The target is a family 13 carbohydrate-binding module from Glomeromycetes fungi, possibly one domain of a larger protein. The site is made mostly of loops, with a few strand residues among them, and it offers a mix of acidic, basic and uncharged side chains.

Target sequence: MRSLFFIEAKHSGKVFDVATGSRENGAKIIQYIKKSMDDPTVDNQLWYFNNGAIYNENSDLVIDVSDANIQNDTQIIQYENNPECSDNQRWTYNEHDKTISLKAHPNFVLDVKGSSQDDRAPIILYNKNVTPNQQFILRYINK

The binder is an antibody Fv with a heavy chain (HC) and a light chain (LC), each numbered sequentially rather than by an antibody scheme.

Starting design: VH: EVQLVQSGAEVKKPGASVKVSCKASGYDIISFNMYWVRQAPGQGLEWIGEIDPLDGITNFNEKFKSRATLTVDTSTSTAYLELSSLRSEDTAVYYCARIPYPHYWGQGTLVTVSS VL: DIQMTQSPSSLSASVGDRVTITCKASQNIGSLLAWFQQKPGKAPKGLIYSASTLQSGVPSRFSGSGSGTDFTLTISSLQPEDFATYYCQQHYKNPKTFGQGTKVEIK

A model of the two together, with the target as the first chain:
């Protein structure tokens, strides 16, 4: 029994979305207008925690820093969980400032590129500055 | 099944331009970035650049930046490489590849530049 | 640009041999190195990324190791279908760069 949530960007009110509803390794994570729970495709915007990883309900893939490239502007993707060595796939939600940081590199956080208000703006890795485009509200649903 | 199908071989004169197409099927092209790589006859691989189909942003090897253009037409699911001011040294097989980790490669397009 | 140097440039080996190919980066790239196989007349095929992670569908006789500047591809028991040229590629920074290749010939 997992607790499902939307990840809502504070600056835009949009949520994390796996582009096109893809179930493939490497598909981009973007921000997009929040779907209603009546939408049969809503699962590509629903997430759950398990052992420091953030899983997509549609694909069962995890939020991943592309190519394990721990640098500013790296695209955030979904990818198969690597249980052995996955510093690029383990996250902490920081309740006090609403950021989502890499456990192994806490100065790197999830970021909506360019503070964009637009649908399809990429989610990237960036150095922590706690601006509203790095702050996320976890919106839990009633199963 | 993901496929990348490239346009056919080209023969060009020095100074001309070539435009190589790469048609994607089996996935939505906007979900993944695309590399372009070339290989001169008998030689190794050389990265030309990449494009993000979501916003059209590109990164180039500086060697090609002044002569190469990368585009994507999302309505036809086709990526394009255009290389201008061709020289004989540009004779190569040109590949598109989907990233991260180019799991899927096009079959290659031979471009021959000769007088 | 980050130069990638492979060694040896070619080798001949028998079926069942252990084959080791090395790749050196001109600067520290962490673990951000991939290995590709290319057979004559074909596009390259990915084998390994992030130094040691085997791509899905790649036989377990292939393995990768290393970090920093020194990386190794190992084929534990060479098979006839492993005749190919092998390339390393750094994916740490642009421009992405490849090693010059190692040709593996089967006796």
């Amino acid at each position: 029994m997992r607790s499902l949530f939307f990840i809502e960007a504070k600056h835009s009110g949009k949520v994390f979305d796996v582009a096109t509803g893809s179930r493939e390794n490497g598909a981009k994570i973007i921000q997009y207008i929040k779907k209603s729970m009546d939408d049969p495709t809503v699962d590509n915007q629903l997430w759950y925690f398990n052992n420091g990883a953030i899983y997509n309900e549609n694909s069962d893939l995890v939020i991943d820093v592309s190519d394990a490239n721990i640098q500013n502007d790296t695209q955030i993707i979904q990818y198969e969980n690597n249980p052995e060595c996955s510093d690029n796939q383990r996250w902490t939600y920081n309740e006090h400032d609403k950021t989502i940081s890499l456990k192994a590199h806490p100065n790197f956080v999830l970021d909506v590129k360019g503070s964009s208000q637009d649908d399809r703006a990429p989610i990237i890795l960036y150095n922590k500055n706690v601006t509203p485009n790095q702050q996320f509200i976890l919106r839990y649903i009633n199963k | 099944e993901v496929q990348l199908v490239q346009s056919g071989a080209e023969v060009k004169k020095p100074g001309a331009s070539v435009k190589v197409s790469c048609k994607a099927s089996g996935y939505d092209i906007i979900s993944f970035n695309m590399y372009w790589v070339r290989q001169a006859p008998g030689q190794g691989l050389e990265w030309i650049g990449e494009i993000d189909p979501l916003d059209g942003i590109t990164n180039f090897n500086e060697k090609f930046k002044s002569r190469a253009t990368l585009t994507v037409d999302t309505s036809t699911s086709t990526a394009y490489l255009e290389l201008s001011s061709l020289r004989s040294e540009d004779t190569a097989v040109y590949y598109c590849a989907r990233i991260p980790y180019p799991h899927y490669w096009g079959q290659g397009t031979l471009v021959t530049v000769s007088s | 640009d980050i130069q990638m140097t492979q060694s040896p440039s070619s080798l001949s080996a028998s079926v069942g041999d252990r084959v080791t190919i090395t790749c050196k980066a001109s600067q520290n790239i962490g673990s951000l190195l991939a290995w590709f196989q290319q057979k004559p007349g074909k596009a390259p095929k990915g084998l390994i990324y992030s130094a040691s992670t085997l791509q899905s569908g790649v036989p377990s006789r292939f393995s990768g190791s290393g970090s920093g500047t020194d990386f190794t591809l190992t084929i534990s028991s060479l098979q006839p279908e492993d005749f190919a040229t092998y390339y390393c590629q750094q994916h740490y920074k642009n421009p992405k760069t490849f090693g010059q290749g190692t040709k593996v010939e089967i006796k």

Every structure and binding effect described here is a computed prediction, not a measurement.

At the start, HC CDR-H1 lies along target Ala19, Thr20 and the stretch from Glu24 to Lys28. HC Asn33 and Asp52 both engage target Lys28, and HC Arg98 pairs with target Glu24. The LC covers target Asp67, Asn69, Gln71 and Tyr79. Each mutant is compared with the baseline, the best design so far.

What happens when HC p.Asp52Ser, LC p.Tyr49Lys and LC p.His91Arg are made together? The combination is computed to be favorable and becomes the baseline. In CDR-L3, LC His91 only rests against target Asp67, whereas arginine forms a salt bridge with it. LC Lys49, a framework residue, keeps the tyrosine's contact with target Tyr79 and adds a hydrogen bond. In CDR-H2, HC Ser52 trades a salt bridge to target Lys28 for a hydrogen bond.

Nearby, LC Leu32 gains contact with target Asp67, and HC Ile30 loses a backbone hydrogen bond to target Lys28. The new charge pair is an appealing explanation, but this mutant alone cannot divide the credit.

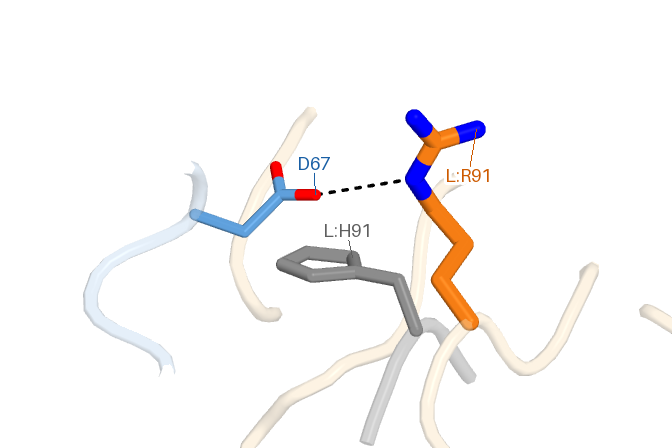
LC p.His91Arg beside target Asp67, with the old side chain in gray, the new one in orange and target residues in blue. These views use one predicted model apiece and draw its polar contacts as dashes; a bond that most other predictions lack is treated as absent in the text.

How does the design respond to HC p.Tyr104Gly with LC p.Tyr92Ala? This pair is computed to be strongly unfavorable, and the model can no longer place the antibody reliably. In the baseline, LC Tyr92 lies against target Gln71, while HC Tyr104 only grazes target Glu24. Losing the first ring may remove useful surface, and glycine may loosen the base of CDR-H3. Either could be responsible.

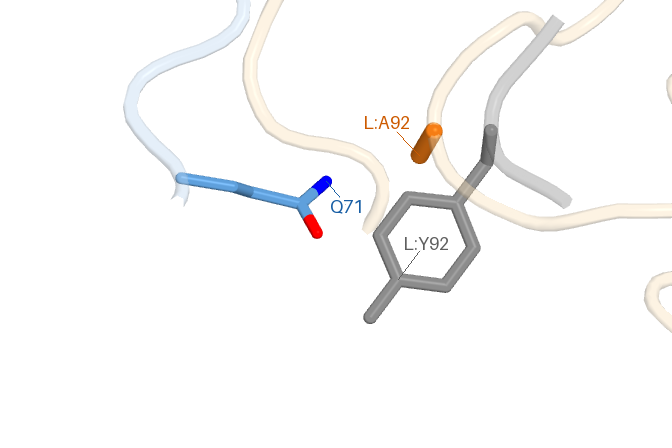
LC p.Tyr92Ala with target Gln71.

What about HC p.Asn33Ser, p.Ser52His and p.Tyr101Phe? Together they are computed to be highly unfavorable, leaving no dependable binding geometry. HC Asn33 and Ser52 both hydrogen-bond to target Lys28 in the baseline, and HC Tyr101 touches target Asp67 and Tyr79. A shorter residue at 33 and a bulkier one at 52 could disturb the polar setting of the lysine, though the phenylalanine's part cannot be separated out.

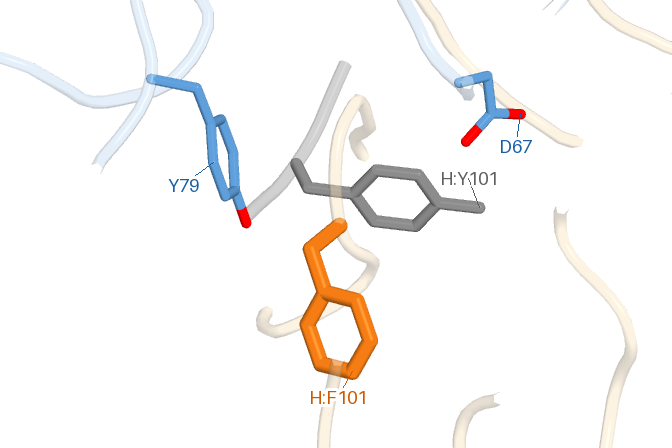
HC p.Tyr101Phe with target Asp67 and Tyr79.

What does LC p.Arg91His, a return to the starting residue, do alone? It is computed to be unfavorable, so arginine stays. The salt bridge to target Asp67 disappears, histidine makes only glancing contact with target Asp67 and Asn69, and LC Leu32 also loses touch with the aspartate. This isolates one of the earlier changes. Arginine is long and dependably positive, which probably suits this carboxylate better than a shorter, mostly neutral histidine.

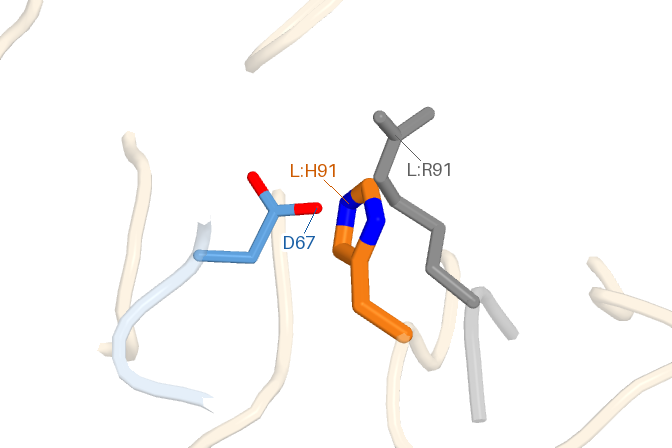
LC p.Arg91His next to target Asp67.

How do HC p.Pro100Glu, LC p.Leu32Phe and LC p.Arg91Gln fare as a set? The result is computed to be very unfavorable, with no trustworthy model of the complex. In the baseline, HC Pro100 sits against target Gly26, LC Leu32 meets target Asp67 and Asn69, and LC Arg91 supplies the salt bridge. Glutamine cannot provide that charge, phenylalanine needs more room than leucine, and glutamate replaces a rigid ring with a flexible acid. Any of these might contribute.

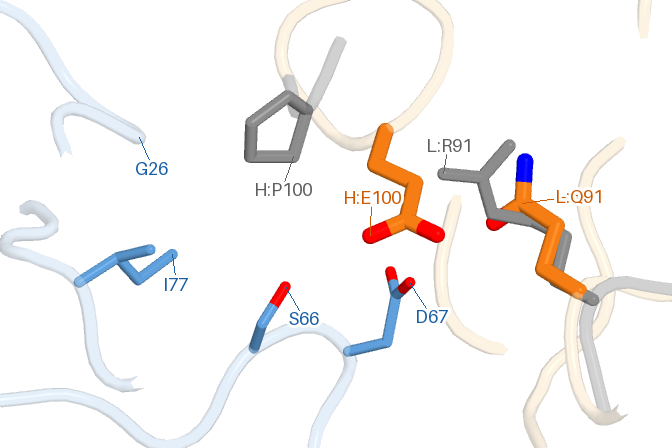
HC p.Pro100Glu and LC p.Arg91Gln, laid onto the earlier design's pose, with target Gly26, Ser66, Asp67 and Ile77.

What is the effect of HC p.Ile30Val plus p.Pro100Ser? These changes are computed to be strongly unfavorable, and the antibody's position becomes uncertain. Valine shortens the side chain that touches target Thr20, while serine removes the ring resting on target Gly26. Proline also restricts its own backbone, so replacing it may alter the shape of CDR-H3, although the valine cannot be ruled out.

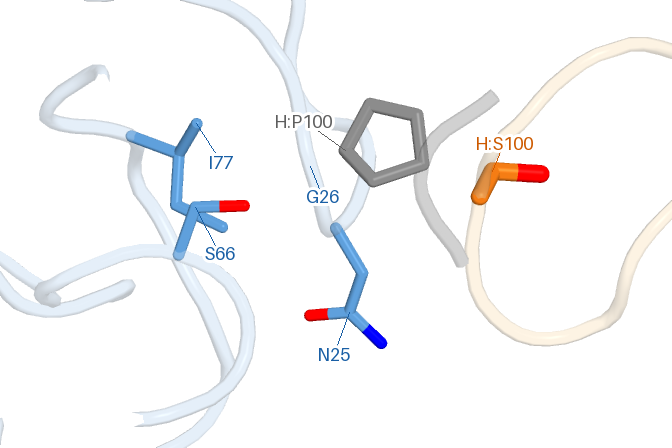
HC p.Pro100Ser among target Asn25, Gly26, Ser66 and Ile77.

Where do HC p.Tyr27Pro, HC p.Pro100Ala and LC p.Arg91Lys lead? This mutant is computed to be markedly unfavorable and yields no convincing placement. HC Tyr27 has only marginal contact with target Glu24, but a proline there could reshape CDR-H1. Lysine keeps the charge facing target Asp67, with a different geometry. Glutamate, serine and alanine at HC 100 have now all appeared in heavily penalized mutants. That suggests the proline against target Gly26 matters, though none of them replaces it alone.

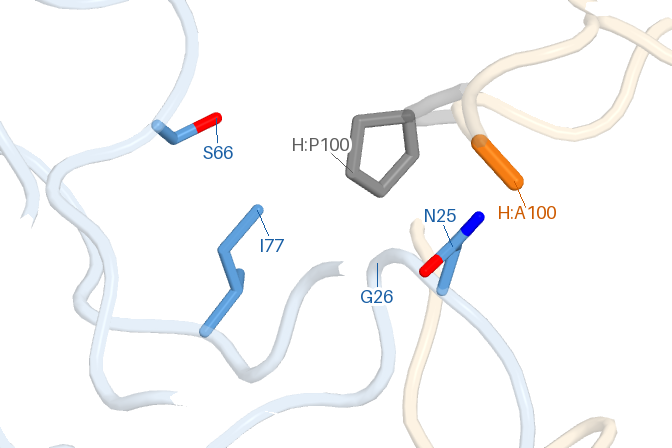
HC p.Pro100Ala, laid onto the earlier design's pose, near target Asn25, Gly26, Ser66 and Ile77.

Does LC p.Leu32Ile make a difference? It is computed to be favorable and is carried forward. This CDR-L1 residue touches target Asp67 and Asn69 both before and after the change. The gains lie elsewhere: the backbone of LC Tyr92 hydrogen-bonds to target Asn69, and HC Leu54 reaches target Ile30. Moving the side chain's branch closer to the backbone may let the interface settle a little differently.

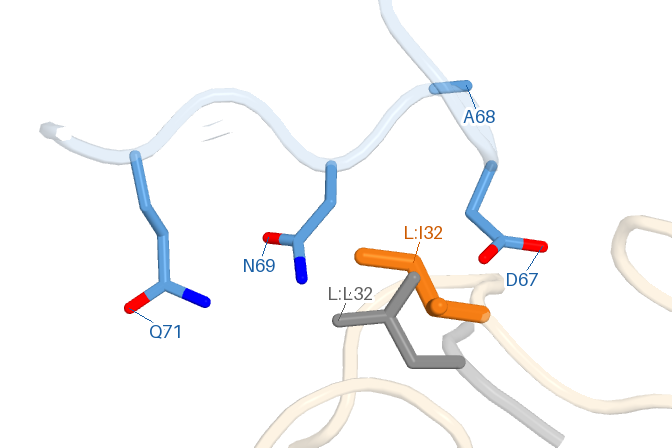
LC p.Leu32Ile with target Asp67, Ala68, Asn69 and Gln71.

What follows from HC p.Leu54Tyr, LC p.Tyr92Thr and LC p.Lys49Trp? The set is computed to be strongly unfavorable. HC Tyr54 keeps the leucine's contacts with target Arg120 and Pro122 but exchanges target Ile30 for Ala121. LC Trp49 scarcely reaches target Tyr79, which the lysine lies against. LC Thr92 only brushes target Asn69 and Gln71, losing the tyrosine's packing and backbone hydrogen bonds.

HC Tyr101 gains a hydrogen bond to the backbone of target Asp67 and a contact with target Ile77. However, HC Ser31 loses its hydrogen bonds to target Ala19 and Thr20, and HC Phe32 leaves target Glu24. Such scattered losses suggest that the whole antibody shifts.

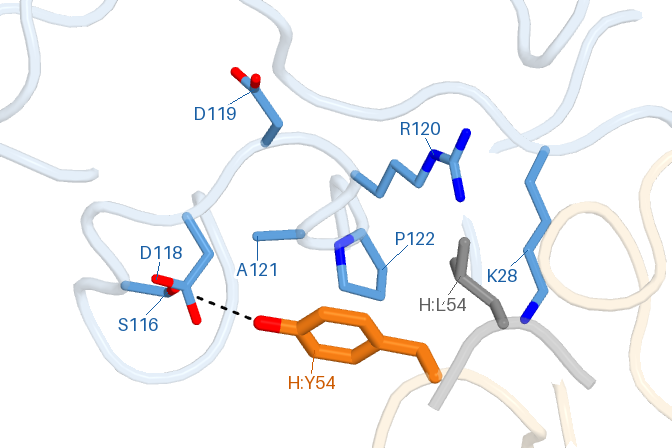
HC p.Leu54Tyr with target residues including Lys28, Arg120, Ala121 and Pro122.

What comes of combining HC p.Tyr27Arg, p.Asp28Asn and p.Tyr101Phe? They are computed to be very unfavorable, and no reliable complex emerges. In the baseline, HC Tyr27 skims target Glu24 and HC Asp28 contacts target Thr20. HC Tyr101 touches target Asp67 and Tyr79 and hydrogen-bonds to the aspartate. Phenylalanine cannot make that side-chain bond, but the other changes also make CDR-H1 more positive and could alter its shape, so the cause remains open.

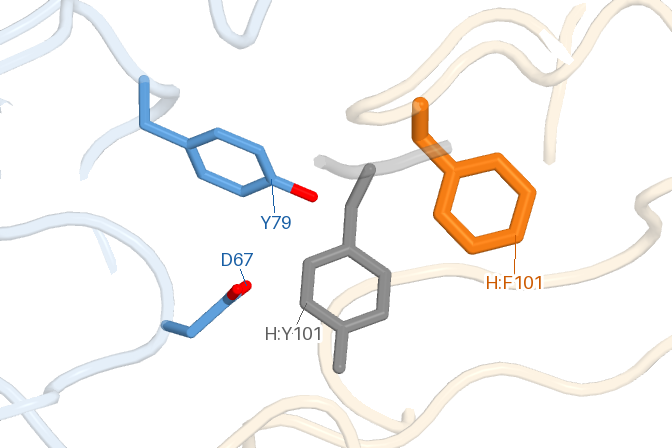
HC p.Tyr101Phe alongside target Asp67 and Tyr79.

How does HC p.Ser31Ala perform? The change is computed to be favorable and joins the baseline. Serine hydrogen-bonds to target Thr20 and the backbone of target Ala19. Alanine gives up those bonds and nestles against Ala19, keeping the backbone-to-backbone bond with target Lys28. A hydroxyl must shed water to enter an interface, and its bonds here may not repay that cost as well as a simple nonpolar contact does.

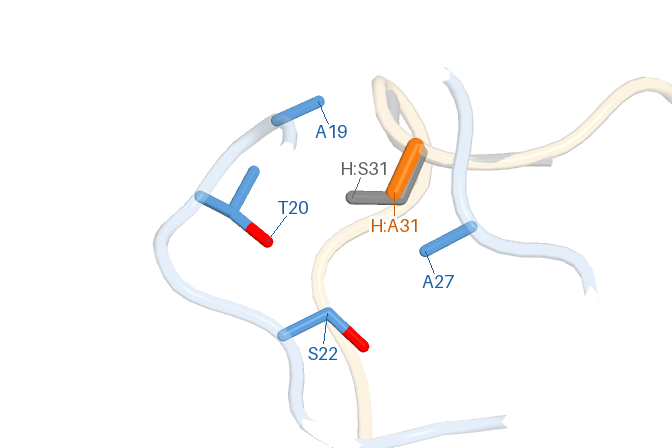
HC p.Ser31Ala amid target Ala19, Thr20, Ser22 and Ala27.

And HC p.Leu54Thr? Its effect is computed to be about neutral, so leucine remains. The leucine leans on target Arg120, whereas threonine contacts and hydrogen-bonds to target Lys28. Neighboring HC Asp55 gains a salt bridge to target Lys113 and a contact with target Pro122. The new polar interactions may simply offset the lost leucine packing.

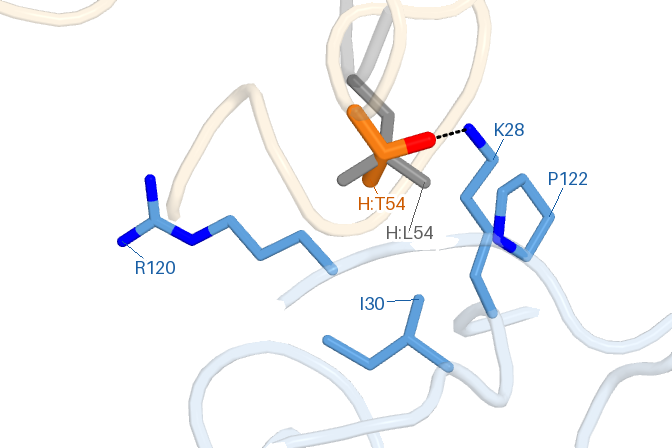
HC p.Leu54Thr with target Lys28, Ile30, Arg120 and Pro122.

What do HC p.Asp55Glu and p.Tyr101Asp do together? The pair is computed to be favorable, and both enter the baseline. HC Asp55 hardly reaches target Pro122, but the longer glutamate lies against Pro122 and Lys113 and forms a salt bridge with the lysine. HC Asp101 gives up the tyrosine's hydrogen bond and packing and puts a negative charge near target Asp67. LC Lys49 regains a hydrogen bond to target Tyr79, while LC Ile32 loses contact with target Asp67.

The glutamate is the likelier source of the gain, since the aspartate's contacts do not explain it, but neither is tested alone. Evidently the tyrosine at HC 101 is dispensable in this setting.

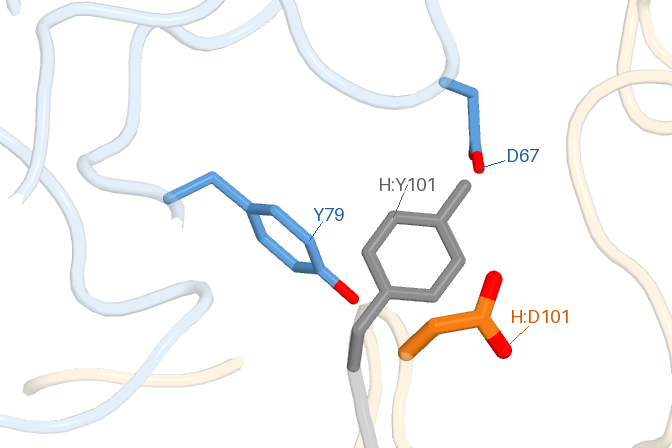
HC p.Tyr101Asp with target Asp67 and Tyr79.

What results from HC p.Ile30Leu with LC p.Thr53Lys? This mutant is computed to be roughly neutral and is not kept. HC Leu30 only grazes target Thr20, Lys28 and Arg120, where isoleucine sits firmly against Thr20. In CDR-L2, LC Thr53 is at the edge of contact with target Asn82, while lysine reaches target Cys85 and hydrogen-bonds to its backbone. A loss and a gain may cancel, or both may matter little.

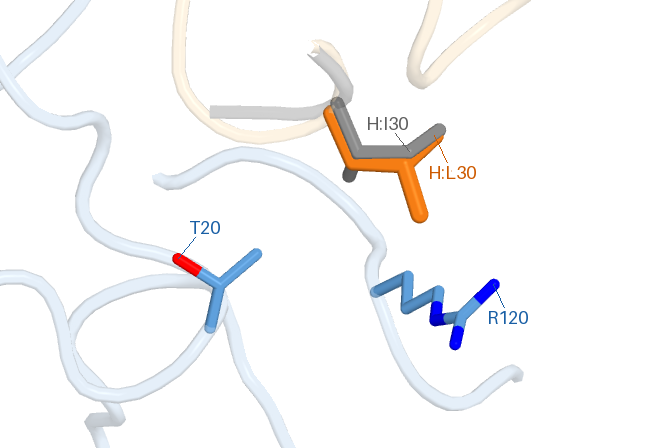
HC p.Ile30Leu near target Thr20 and Arg120.

The best design overall carries HC p.Ser31Ala, p.Asp52Ser, p.Asp55Glu and p.Tyr101Asp, together with LC p.Leu32Ile, p.Tyr49Lys and p.His91Arg. It is computed to be far more favorable than the start, and its interface is predicted with confidence.

Final design: VH: EVQLVQSGAEVKKPGASVKVSCKASGYDIIAFNMYWVRQAPGQGLEWIGEISPLEGITNFNEKFKSRATLTVDTSTSTAYLELSSLRSEDTAVYYCARIPDPHYWGQGTLVTVSS VL: DIQMTQSPSSLSASVGDRVTITCKASQNIGSILAWFQQKPGKAPKGLIKSASTLQSGVPSRFSGSGSGTDFTLTISSLQPEDFATYYCQQRYKNPKTFGQGTKVEIK

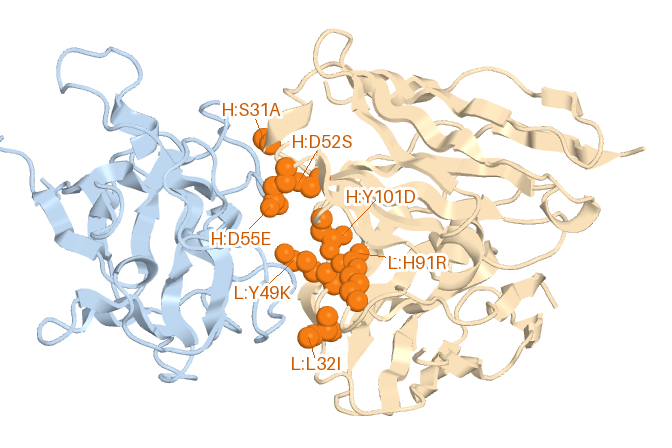
The whole final complex, with the target in pale blue, the binder in pale orange and side chains that differ from the start as orange spheres.

For this target, the predictions favor long charged side chains that reach opposite charges: LC Arg91 for target Asp67, HC Arg98 for target Glu24 and probably HC Glu55 for target Lys113. They also favor compact nonpolar residues, with alanine at HC 31 against target Ala19 and isoleucine at LC 32 beside target Asn69. Single changes support LC Arg91, LC Ile32 and HC Ala31, while HC Arg98 is never varied.

The best model also surrounds target Lys28 with small polar groups from HC Asn33 and Ser52 and the backbone of HC 31. It keeps HC Phe32 and Pro100 against target Gly26, LC Lys49 at target Tyr79, and LC Tyr92 at target Asn69 and Gln71. HC 54 accepts leucine or threonine.

The predictions argue against histidine at LC 91. More tentatively, because these changes only come in groups, they disfavor replacing HC Pro100 or Tyr27, shrinking LC Tyr92, and putting large rings at HC 52, HC 54, LC 32 or LC 49.